A lone tryptophan lay on the strands that formed this site, beside a tyrosine and a spread of aliphatic side chains, with charged residues around them. The target was small ribosomal subunit protein bS6 from an unclassified member of Candidatus Omnitrophota, and the binder was a 113-residue nanobody. No structure or outcome described here was measured; all were computed, and each verdict on binding was a prediction drawn from a modelled interface.

Target sequence: MEKYEGMLIVRPRLSEEDREKITKKIEQLITQEGGKVKNFQLWGERKLAQEIKKEKKGLYYLFHFSAEPQTIDKIRKGCRLEENILRLLIVRM

Starting nanobody: DVQLQASGGGSVQAGGSLRLSCVASQNLSSSYAVGWYRQVPGSQRERVALIWDAITKYAGSVEGRFTISRDNAKNSIYLQMNNLKPEDSAVYYCRAYDDKDYWGQGTQVTVSS

The predicted pose of the binder on its target:
């Protein structure tokens, strides 16, 4: 088990329900592989440093979790086709 | 393969300033998160500053005193350290990461009272 920090940017105009679908999907990918999510915090809306998928702003989340290293690739793959995710970065603490 | 070269460390009296530099051997895309970490012998490395996209974060112990910056034209990452304290003494490492994770070799900062 290693400790990780995730940094997630999603489209700014999502309903609360649609945002929750994304965060729950990531939590499920972590827990299905035996990981544990510590927190999932909405940081708020910010201007993007560069436009992504024609968006100039994004909603920023910060989350912490523990998982086996192989879980990270599964999270990235599970999120790759998610249209509403602008960026996902996961880093080992 | 990216190589990071850290420099700018040294000895300074408490209350002084230092500026760390980290030069990448290749242009880093904007998708890379860049940061500075520090380590005291016998302890885990701690992140002191991070830039990722529009987010800049600092450790609570350095907020208001340290400023991270990035100059993509020079492939460089900087850490301006003001009002230094003896507890800031450590080896400082720059880091750049995306799917790949690169570390600089470290530069020693020593703050005397």
């Amino acid at each position: 088990m290693e400790k990780y920090e995730g940094m997630l940017i999603v489209r700014p105009r999502l309903s609360e329900e649609d945002r929750e679908k994304i965060t729950k999907k990531i939590e499920q990918l972590i827990t299905q592989e035996g990981g544990k999510v510590k927190n999932f915090q909405l940081w708020g809306e910010r201007k993007l440093a560069q436009e992504i998928k024609k968006e100039k702003k994004g909603l920023y989340y910060l989350f912490h979790f523990s998982a086996e290293p192989q879980t990270i690739d599964k999270i990235r793959k599970g999120c790759r086709l998610e249209e509403n995710i602008l960026r996902l970065l996961i880093v080992r603490m | 393969d990216v190589q990071l070269q850290a420099s700018g460390g040294g000895s300074v009296q408490a209350g002084g300033s230092l500026r760390l530099s980290c030069v990448a051997s290749q242009n880093l895309s904007s998708s890379y998160a860049v940061g500075w970490y520090r380590q005291v012998p016998g302890s885990q490395r701690e992140r002191v500053a991070l830039i990722w996209d529009a987010i800049t974060k600092y450790a609570g112990s350095v907020e208001g005193r340290f400023t991270i910056s990035r100059d993509n034209a020079k492939n460089s990452i900087y850490l301006q350290m003001n009002n230094l304290k003896p507890e800031d003494s450590a080896v400082y490492y720059c880091r750049a990461y995306d799917d790949k994770d690169y570390w600089g070799q470290g530069t020693q900062v020593t703050v005397s009272s």

Residues were numbered sequentially along each chain, without an antibody numbering scheme. At the start, the binder's CDR2 loop (Leu50, Trp52, Asp53, Ile55 and Lys57) covered target Met7, Ile9, Trp43 and Tyr60, while CDR3 reached target Leu89, Val91, Arg92 and Arg76. Framework Arg47 formed a salt bridge with target Glu5. Every swap was made in the binder, starting from the best design so far, here called the incumbent.

When alanine 54 to tyrosine, tyrosine 97 to glutamine and aspartate 99 to tryptophan were introduced together, predicted binding weakened. In CDR3, Gln97 hydrogen-bonded to the backbone of target Ile90 but gave up packing against Leu89, and Trp99 found no stable partner to replace the salt bridge with target Arg76. Tyr54 in CDR2 only grazed the target. The pose also shifted, so no single swap could be blamed.

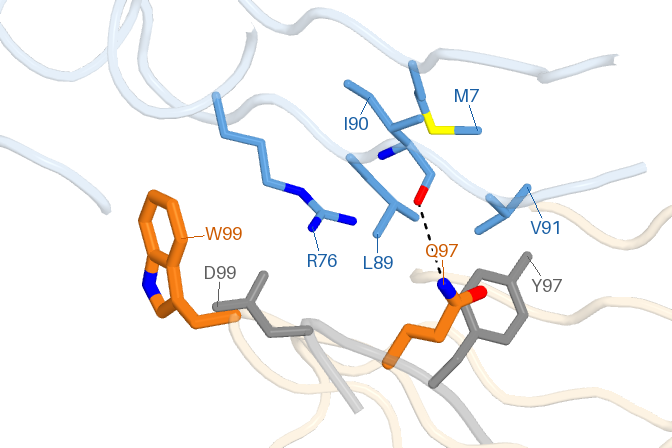
Tyrosine 97 to glutamine and aspartate 99 to tryptophan near target Arg76, Leu89, Ile90 and Val91, with old side chains gray, new ones orange and target residues blue. Each close-up shows one of several predicted models, with close polar atoms joined by dashes; some don't hold up in repeat predictions, and the text doesn't count them.

The binder bearing aspartate 53 to leucine was predicted to underperform the incumbent. Asp53 had hydrogen-bonded to target Tyr60 and to the backbone of target Ala49, and the variant could not be placed with confidence. Leucine has a similar shape but no polar atoms in its side chain, which suggested that those bonds helped to locate CDR2.

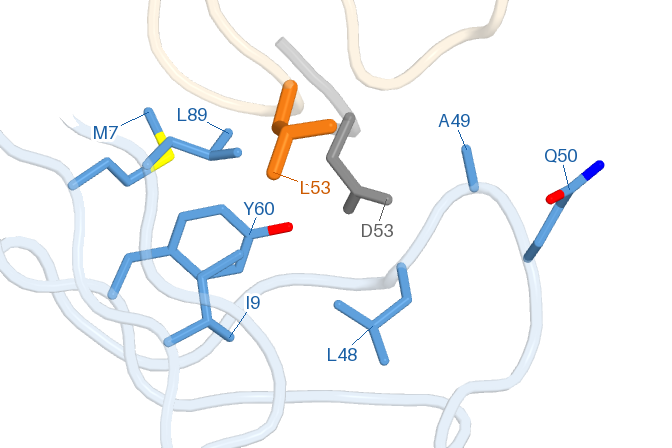
Aspartate 53 to leucine, with target Ile9, Ala49 and Tyr60.

Once lysine 57 to arginine was introduced, the modelled binder was neither tighter nor weaker. Arg57 kept the packing against target Trp43 and added a salt bridge to Glu5. An exposed ion pair often barely repays the cost of displacing water, which may have been the case here.

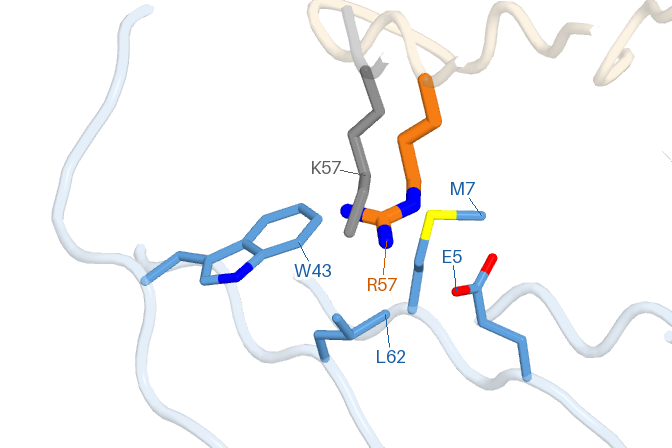
Lysine 57 to arginine, with target Glu5 and Trp43.

With serine 30 to leucine installed in CDR1, the binder was expected to be equivalent to the incumbent. A hydrogen bond to target Gln50 gave way to packing against the same residue, apparently an even exchange, and binder Lys57 picked up a salt bridge to Glu5.

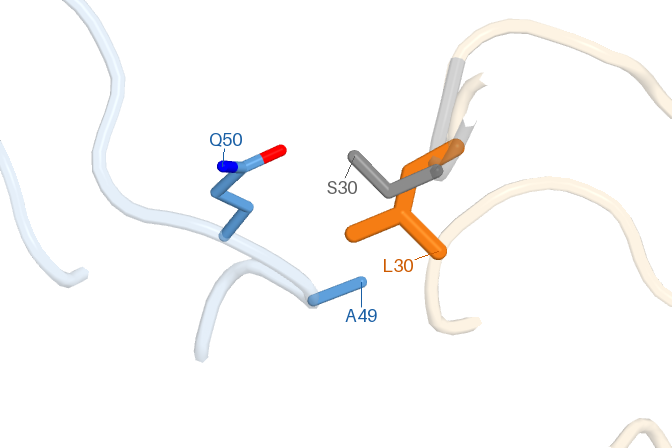
Serine 30 to leucine, with target Ala49 and Gln50.

Changing isoleucine 55 to valine left predicted binding essentially unchanged. The shorter side chain still rested against target Trp43 and Tyr60, so the missing carbon seemed dispensable. The starting design remained the incumbent.

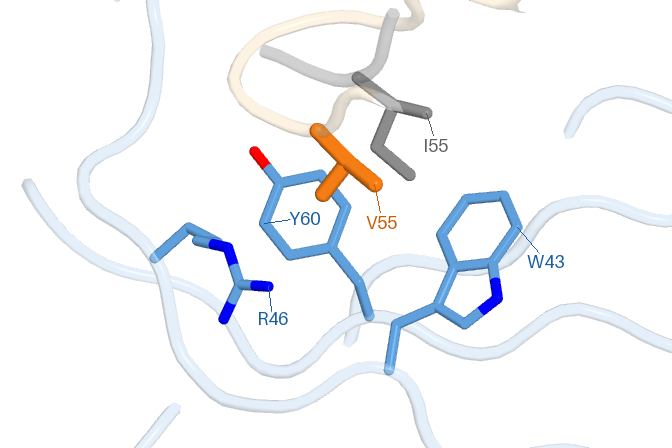
Isoleucine 55 to valine, with target Trp43 and Tyr60.

The variant carrying arginine 95 to aspartate fell behind the incumbent in predicted binding. Arg95 in CDR3 had donated a hydrogen bond to the backbone of target Arg92, and without it no reliable pose emerged. A short, acidic side chain was probably ill suited both to that role and to the nonpolar surface of nearby target Val91.

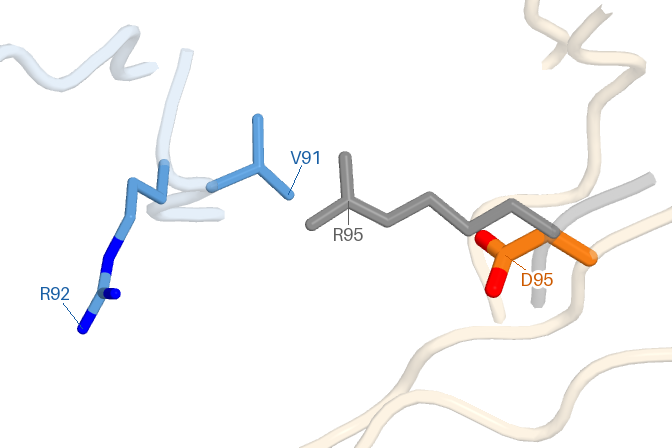
Arginine 95 to aspartate, with target Val91 and Arg92.

Once isoleucine 55 to leucine was made, the binder became tighter in the model. Leu55 met the same target rings, Trp43 and Tyr60, and the backbone of binder Ala54 gained a hydrogen bond to Tyr60. Isoleucine and valine both branch next to the main chain, whereas leucine branches farther out and may have let the loop settle more closely. Leu55 was carried forward.

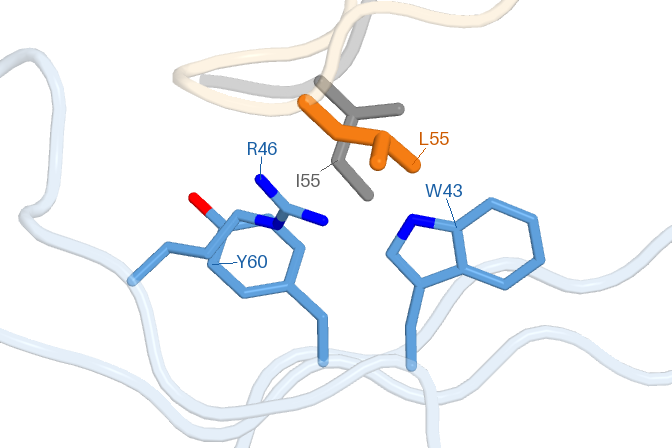
Isoleucine 55 to leucine, with target Trp43, Arg46 and Tyr60.

With alanine 54 to glycine installed, the binder was predicted to be inferior to this new incumbent. Ala54 had packed against target Leu48 as well as bonding to Tyr60, but Gly54 did neither, and binder Asp53 lost its packing against target Ala49. In this setting, removing the methyl group appeared to loosen the turn.

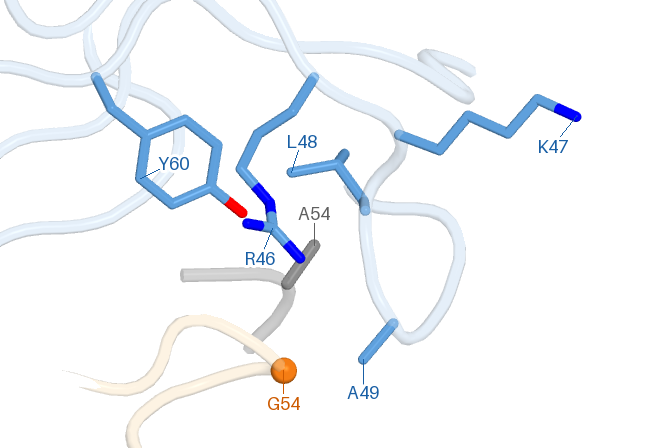
Alanine 54 to glycine, with target Leu48, Ala49 and Tyr60.

When serine 31 to glycine was introduced, computed binding stayed about the same. Either residue at this CDR1 position merely brushed target Arg87, so there was little to lose, although binder Ala54 slipped off target Leu48.

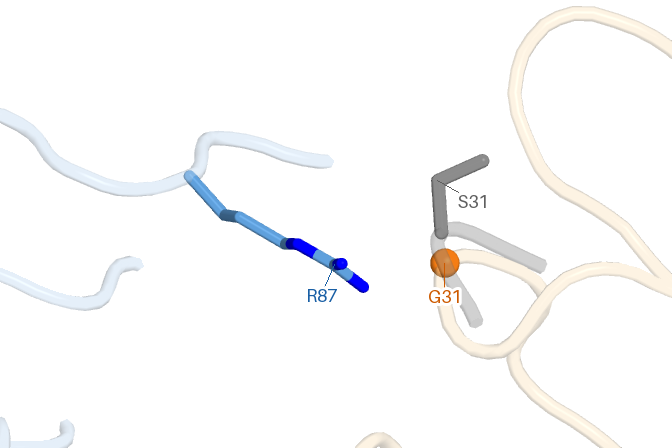
Serine 31 to glycine, with target Arg87.

The binder bearing serine 30 to isoleucine was predicted to perform like the incumbent. Ile30 traded the hydrogen bond to target Gln50 for packing against Ala49 and Gln50. As with leucine, this edge of the site seemed indifferent to the exchange, and the swap was set aside.

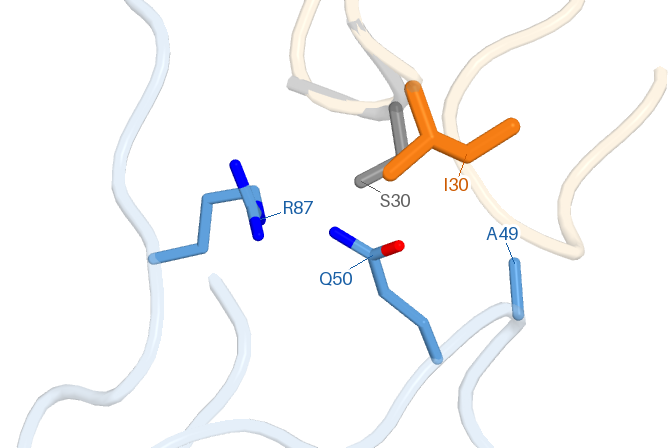
Serine 30 to isoleucine, with target Ala49 and Gln50.

Once serine 30 to isoleucine, tryptophan 52 to phenylalanine and tyrosine 97 to phenylalanine were combined, predicted binding became tighter. Phe52 kept the tryptophan's contacts with target Met7, Ile9, Tyr60, Arg87 and Leu89, losing only Leu8. Phe97 covered target Met7, Leu89 and Val91 as the tyrosine had, and Ile30 again lay against Ala49 and Gln50. Both new rings lacked polar groups, which plausibly suited a largely nonpolar surface. Ile30 alone had been neutral, but this trial could not apportion the gain. All three swaps were retained.

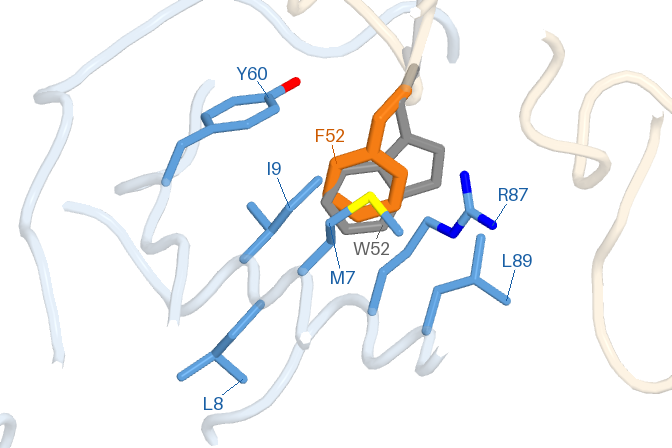
Tryptophan 52 to phenylalanine, with target Met7, Ile9, Tyr60, Arg87 and Leu89.

With serine 31 to glycine, leucine 55 to phenylalanine and arginine 95 to lysine installed, the modelled binder proved far inferior. Phe55 kept target Trp43 and Tyr60 but lost Arg46 and Leu62, while Lys95 could not sustain the bond to the backbone of target Arg92. A recently formed backbone hydrogen bond from binder residue 31 to target Arg87 also disappeared. The glycine had been tolerated earlier, so suspicion fell mainly on the other two swaps, though neither was isolated.

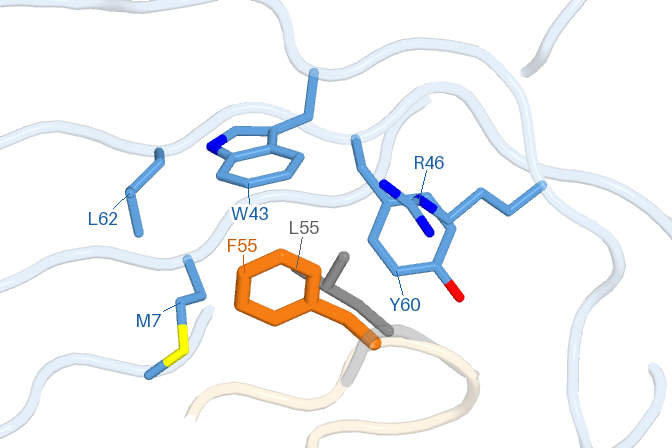
Leucine 55 to phenylalanine, with target Trp43, Arg46, Tyr60 and Leu62.

When alanine 54 to glycine was introduced into the current incumbent, predicted binding improved. This time alanine had no packing against target Leu48 to surrender, and glycine preserved the backbone hydrogen bond to Tyr60. The only other change was that binder Leu55 left target Arg46, so the contacts did not explain the gain. The reversal from the earlier trial suggested that the value of a flexible turn depended on its neighbours, perhaps Phe52. Gly54 joined the incumbent.

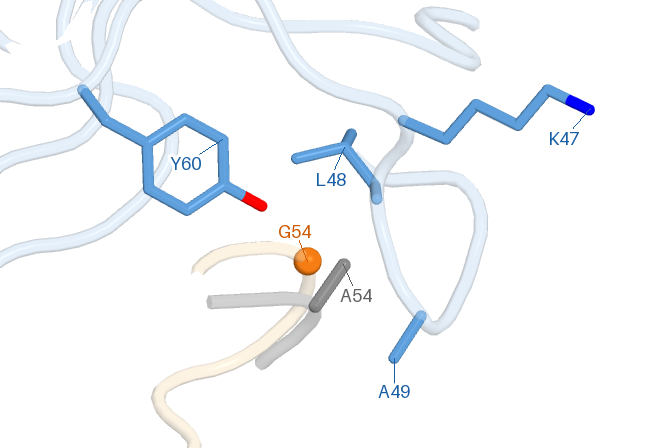
Alanine 54 to glycine, with target Leu48, Ala49 and Tyr60.

The binder bearing leucine 55 to aspartate was predicted to underperform the incumbent by a wide margin. Leu55 had nestled among target Trp43, Tyr60 and Leu62, whereas the variant gave no dependable pose. Burying a charge against those side chains was presumably too costly.

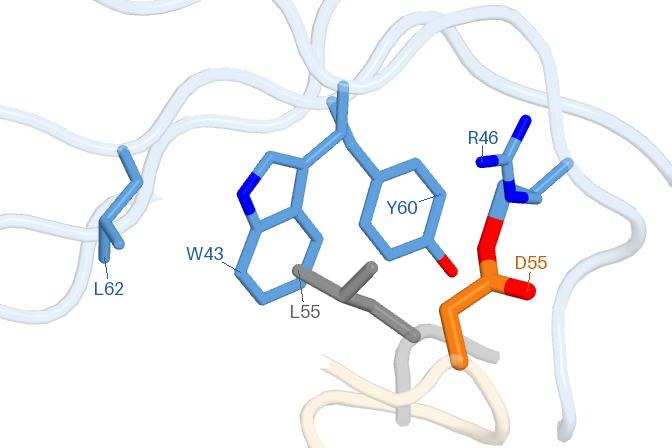
Leucine 55 to aspartate, with target Trp43, Tyr60 and Leu62.

Once phenylalanine 52 to tryptophan restored the original residue, the binder became far weaker in the model. The larger ring regained target Leu8 but lost Tyr60 and Arg87. This single swap showed that phenylalanine mattered in the loop as it now stood, probably because the smaller ring fitted the space better.

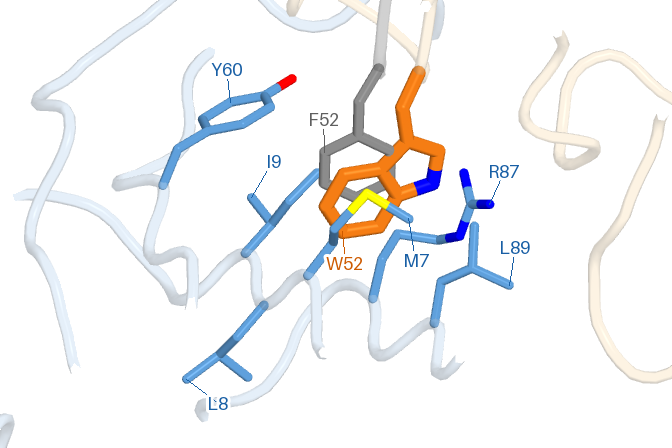
Phenylalanine 52 to tryptophan, with target Leu8, Ile9, Tyr60 and Arg87.

With aspartate 53 to asparagine installed, the binder was expected to be inferior. By this stage Asp53 formed a salt bridge with target Arg87 in addition to its hydrogen bonds to Ala49 and Tyr60. Asn53 lost all three and only packed against target Ile9 and Tyr60. Taken with the leucine result, this pointed to a need for the carboxylate itself.

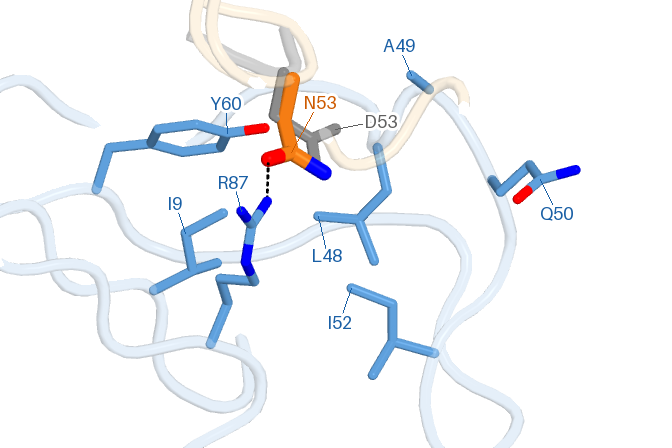
Aspartate 53 to asparagine, with target Ile9, Ala49, Tyr60 and Arg87.

When lysine 57 to isoleucine and arginine 95 to tyrosine were introduced together, computed binding improved. Ile57 stayed on target Trp43 and exchanged Leu62 for Met7. Tyr95 gave up the bond to the backbone of target Arg92 and packed against Leu89 and Val91. Framework Tyr37 and Arg45 also reached target Met93, while binder Ile30 lost its contacts. Replacing two charges with side chains suited to the nonpolar strands was a likely explanation, although their shares were unknown. Both swaps were kept.

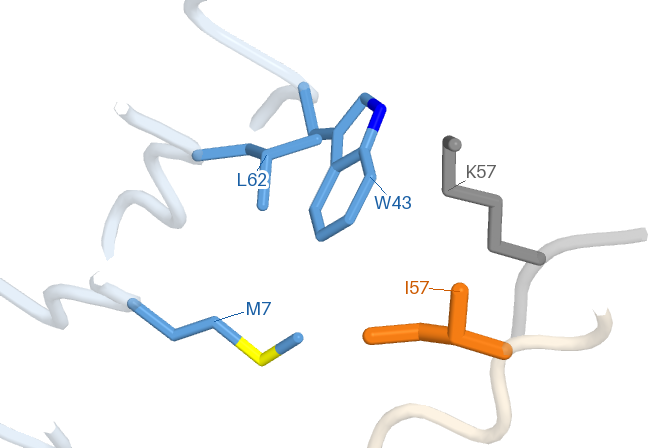
Lysine 57 to isoleucine, with target Met7, Trp43 and Leu62.

The variant carrying alanine 33 to phenylalanine and phenylalanine 97 to tryptophan trailed the incumbent in predicted binding. Phe33 in CDR1 added target Arg87 to its contact with Leu89, but Trp97 lost target Arg76. Binder Phe52 also left Arg87, and binder Arg47 and Ile57 left Met7. Two larger rings around target Leu89 may have crowded the interface, outweighing a new salt bridge from binder Asp98 to Arg87.

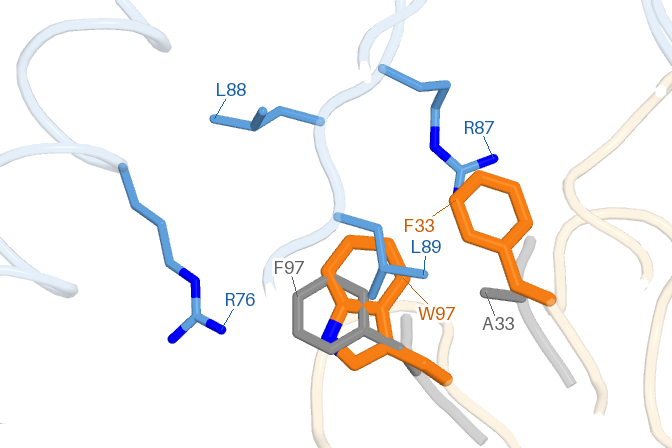
Alanine 33 to phenylalanine and phenylalanine 97 to tryptophan, with target Arg76, Arg87 and Leu89.

Once glycine 54 to glutamine and isoleucine 57 to methionine were introduced, predicted binding became far weaker. Gln54 packed against target Lys47, Leu48 and Ala49 but lost the backbone hydrogen bond to Tyr60. Met57 kept target Met7 and Trp43 and added Leu62, while binder Arg47 came off Met7. A disturbed turn was a plausible cause, but the two swaps were not separated.

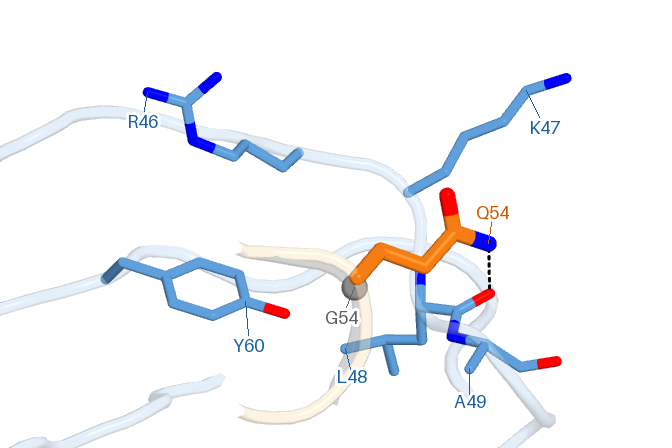
Glycine 54 to glutamine, with target Lys47, Leu48, Ala49 and Tyr60.

The best design overall therefore carried Ile30, Phe52, Gly54, Leu55, Ile57, Tyr95 and Phe97. It was predicted to bind far better than the starting nanobody, and its interface was modelled with confidence.

Final sequence: DVQLQASGGGSVQAGGSLRLSCVASQNLSISYAVGWYRQVPGSQRERVALIFDGLTIYAGSVEGRFTISRDNAKNSIYLQMNNLKPEDSAVYYCYAFDDKDYWGQGTQVTVSS

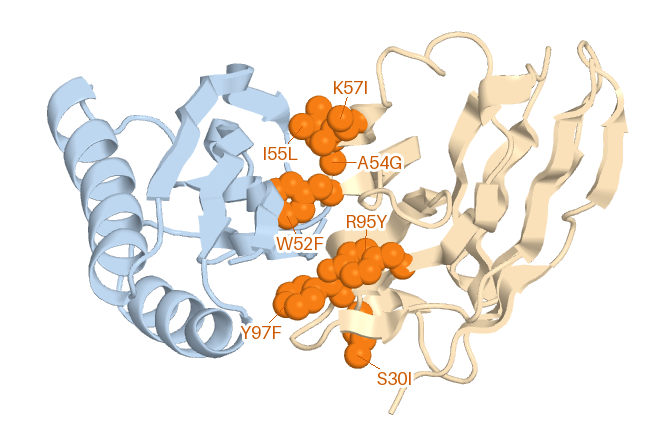
The final complex, with the target pale blue, the binder pale orange and side chains that differ from the start as orange spheres.

The predictions favored a binder that covered the target's strands with closely fitting, mostly nonpolar side chains. In CDR2, that meant phenylalanine at 52 against target Met7, Ile9 and Leu89, and leucine at 55 against target Trp43 and Tyr60. Between them, position 53 needed aspartate to hydrogen-bond to target Ala49 and Tyr60. Position 54 did best with a small residue whose backbone could reach Tyr60, glycine being preferred only in the later setting. Isoleucine at 57 and aromatic rings at 95 and 97 extended the cover over target Met7, Leu89 and Val91, though these were favored only in combinations. Salt bridges from binder Arg47 to target Glu5 and binder Asp101 to target Arg76 flanked this core, while positions 30 and 31 mattered little.

The predictions argued against removing the carboxylate at 53, placing aspartate at 55 or 95, or returning to tryptophan at 52. More tentatively, they disfavored added bulk at 33, 54, 55 and 97, since a larger side chain could reach new partners and still belong to a weaker predicted binder.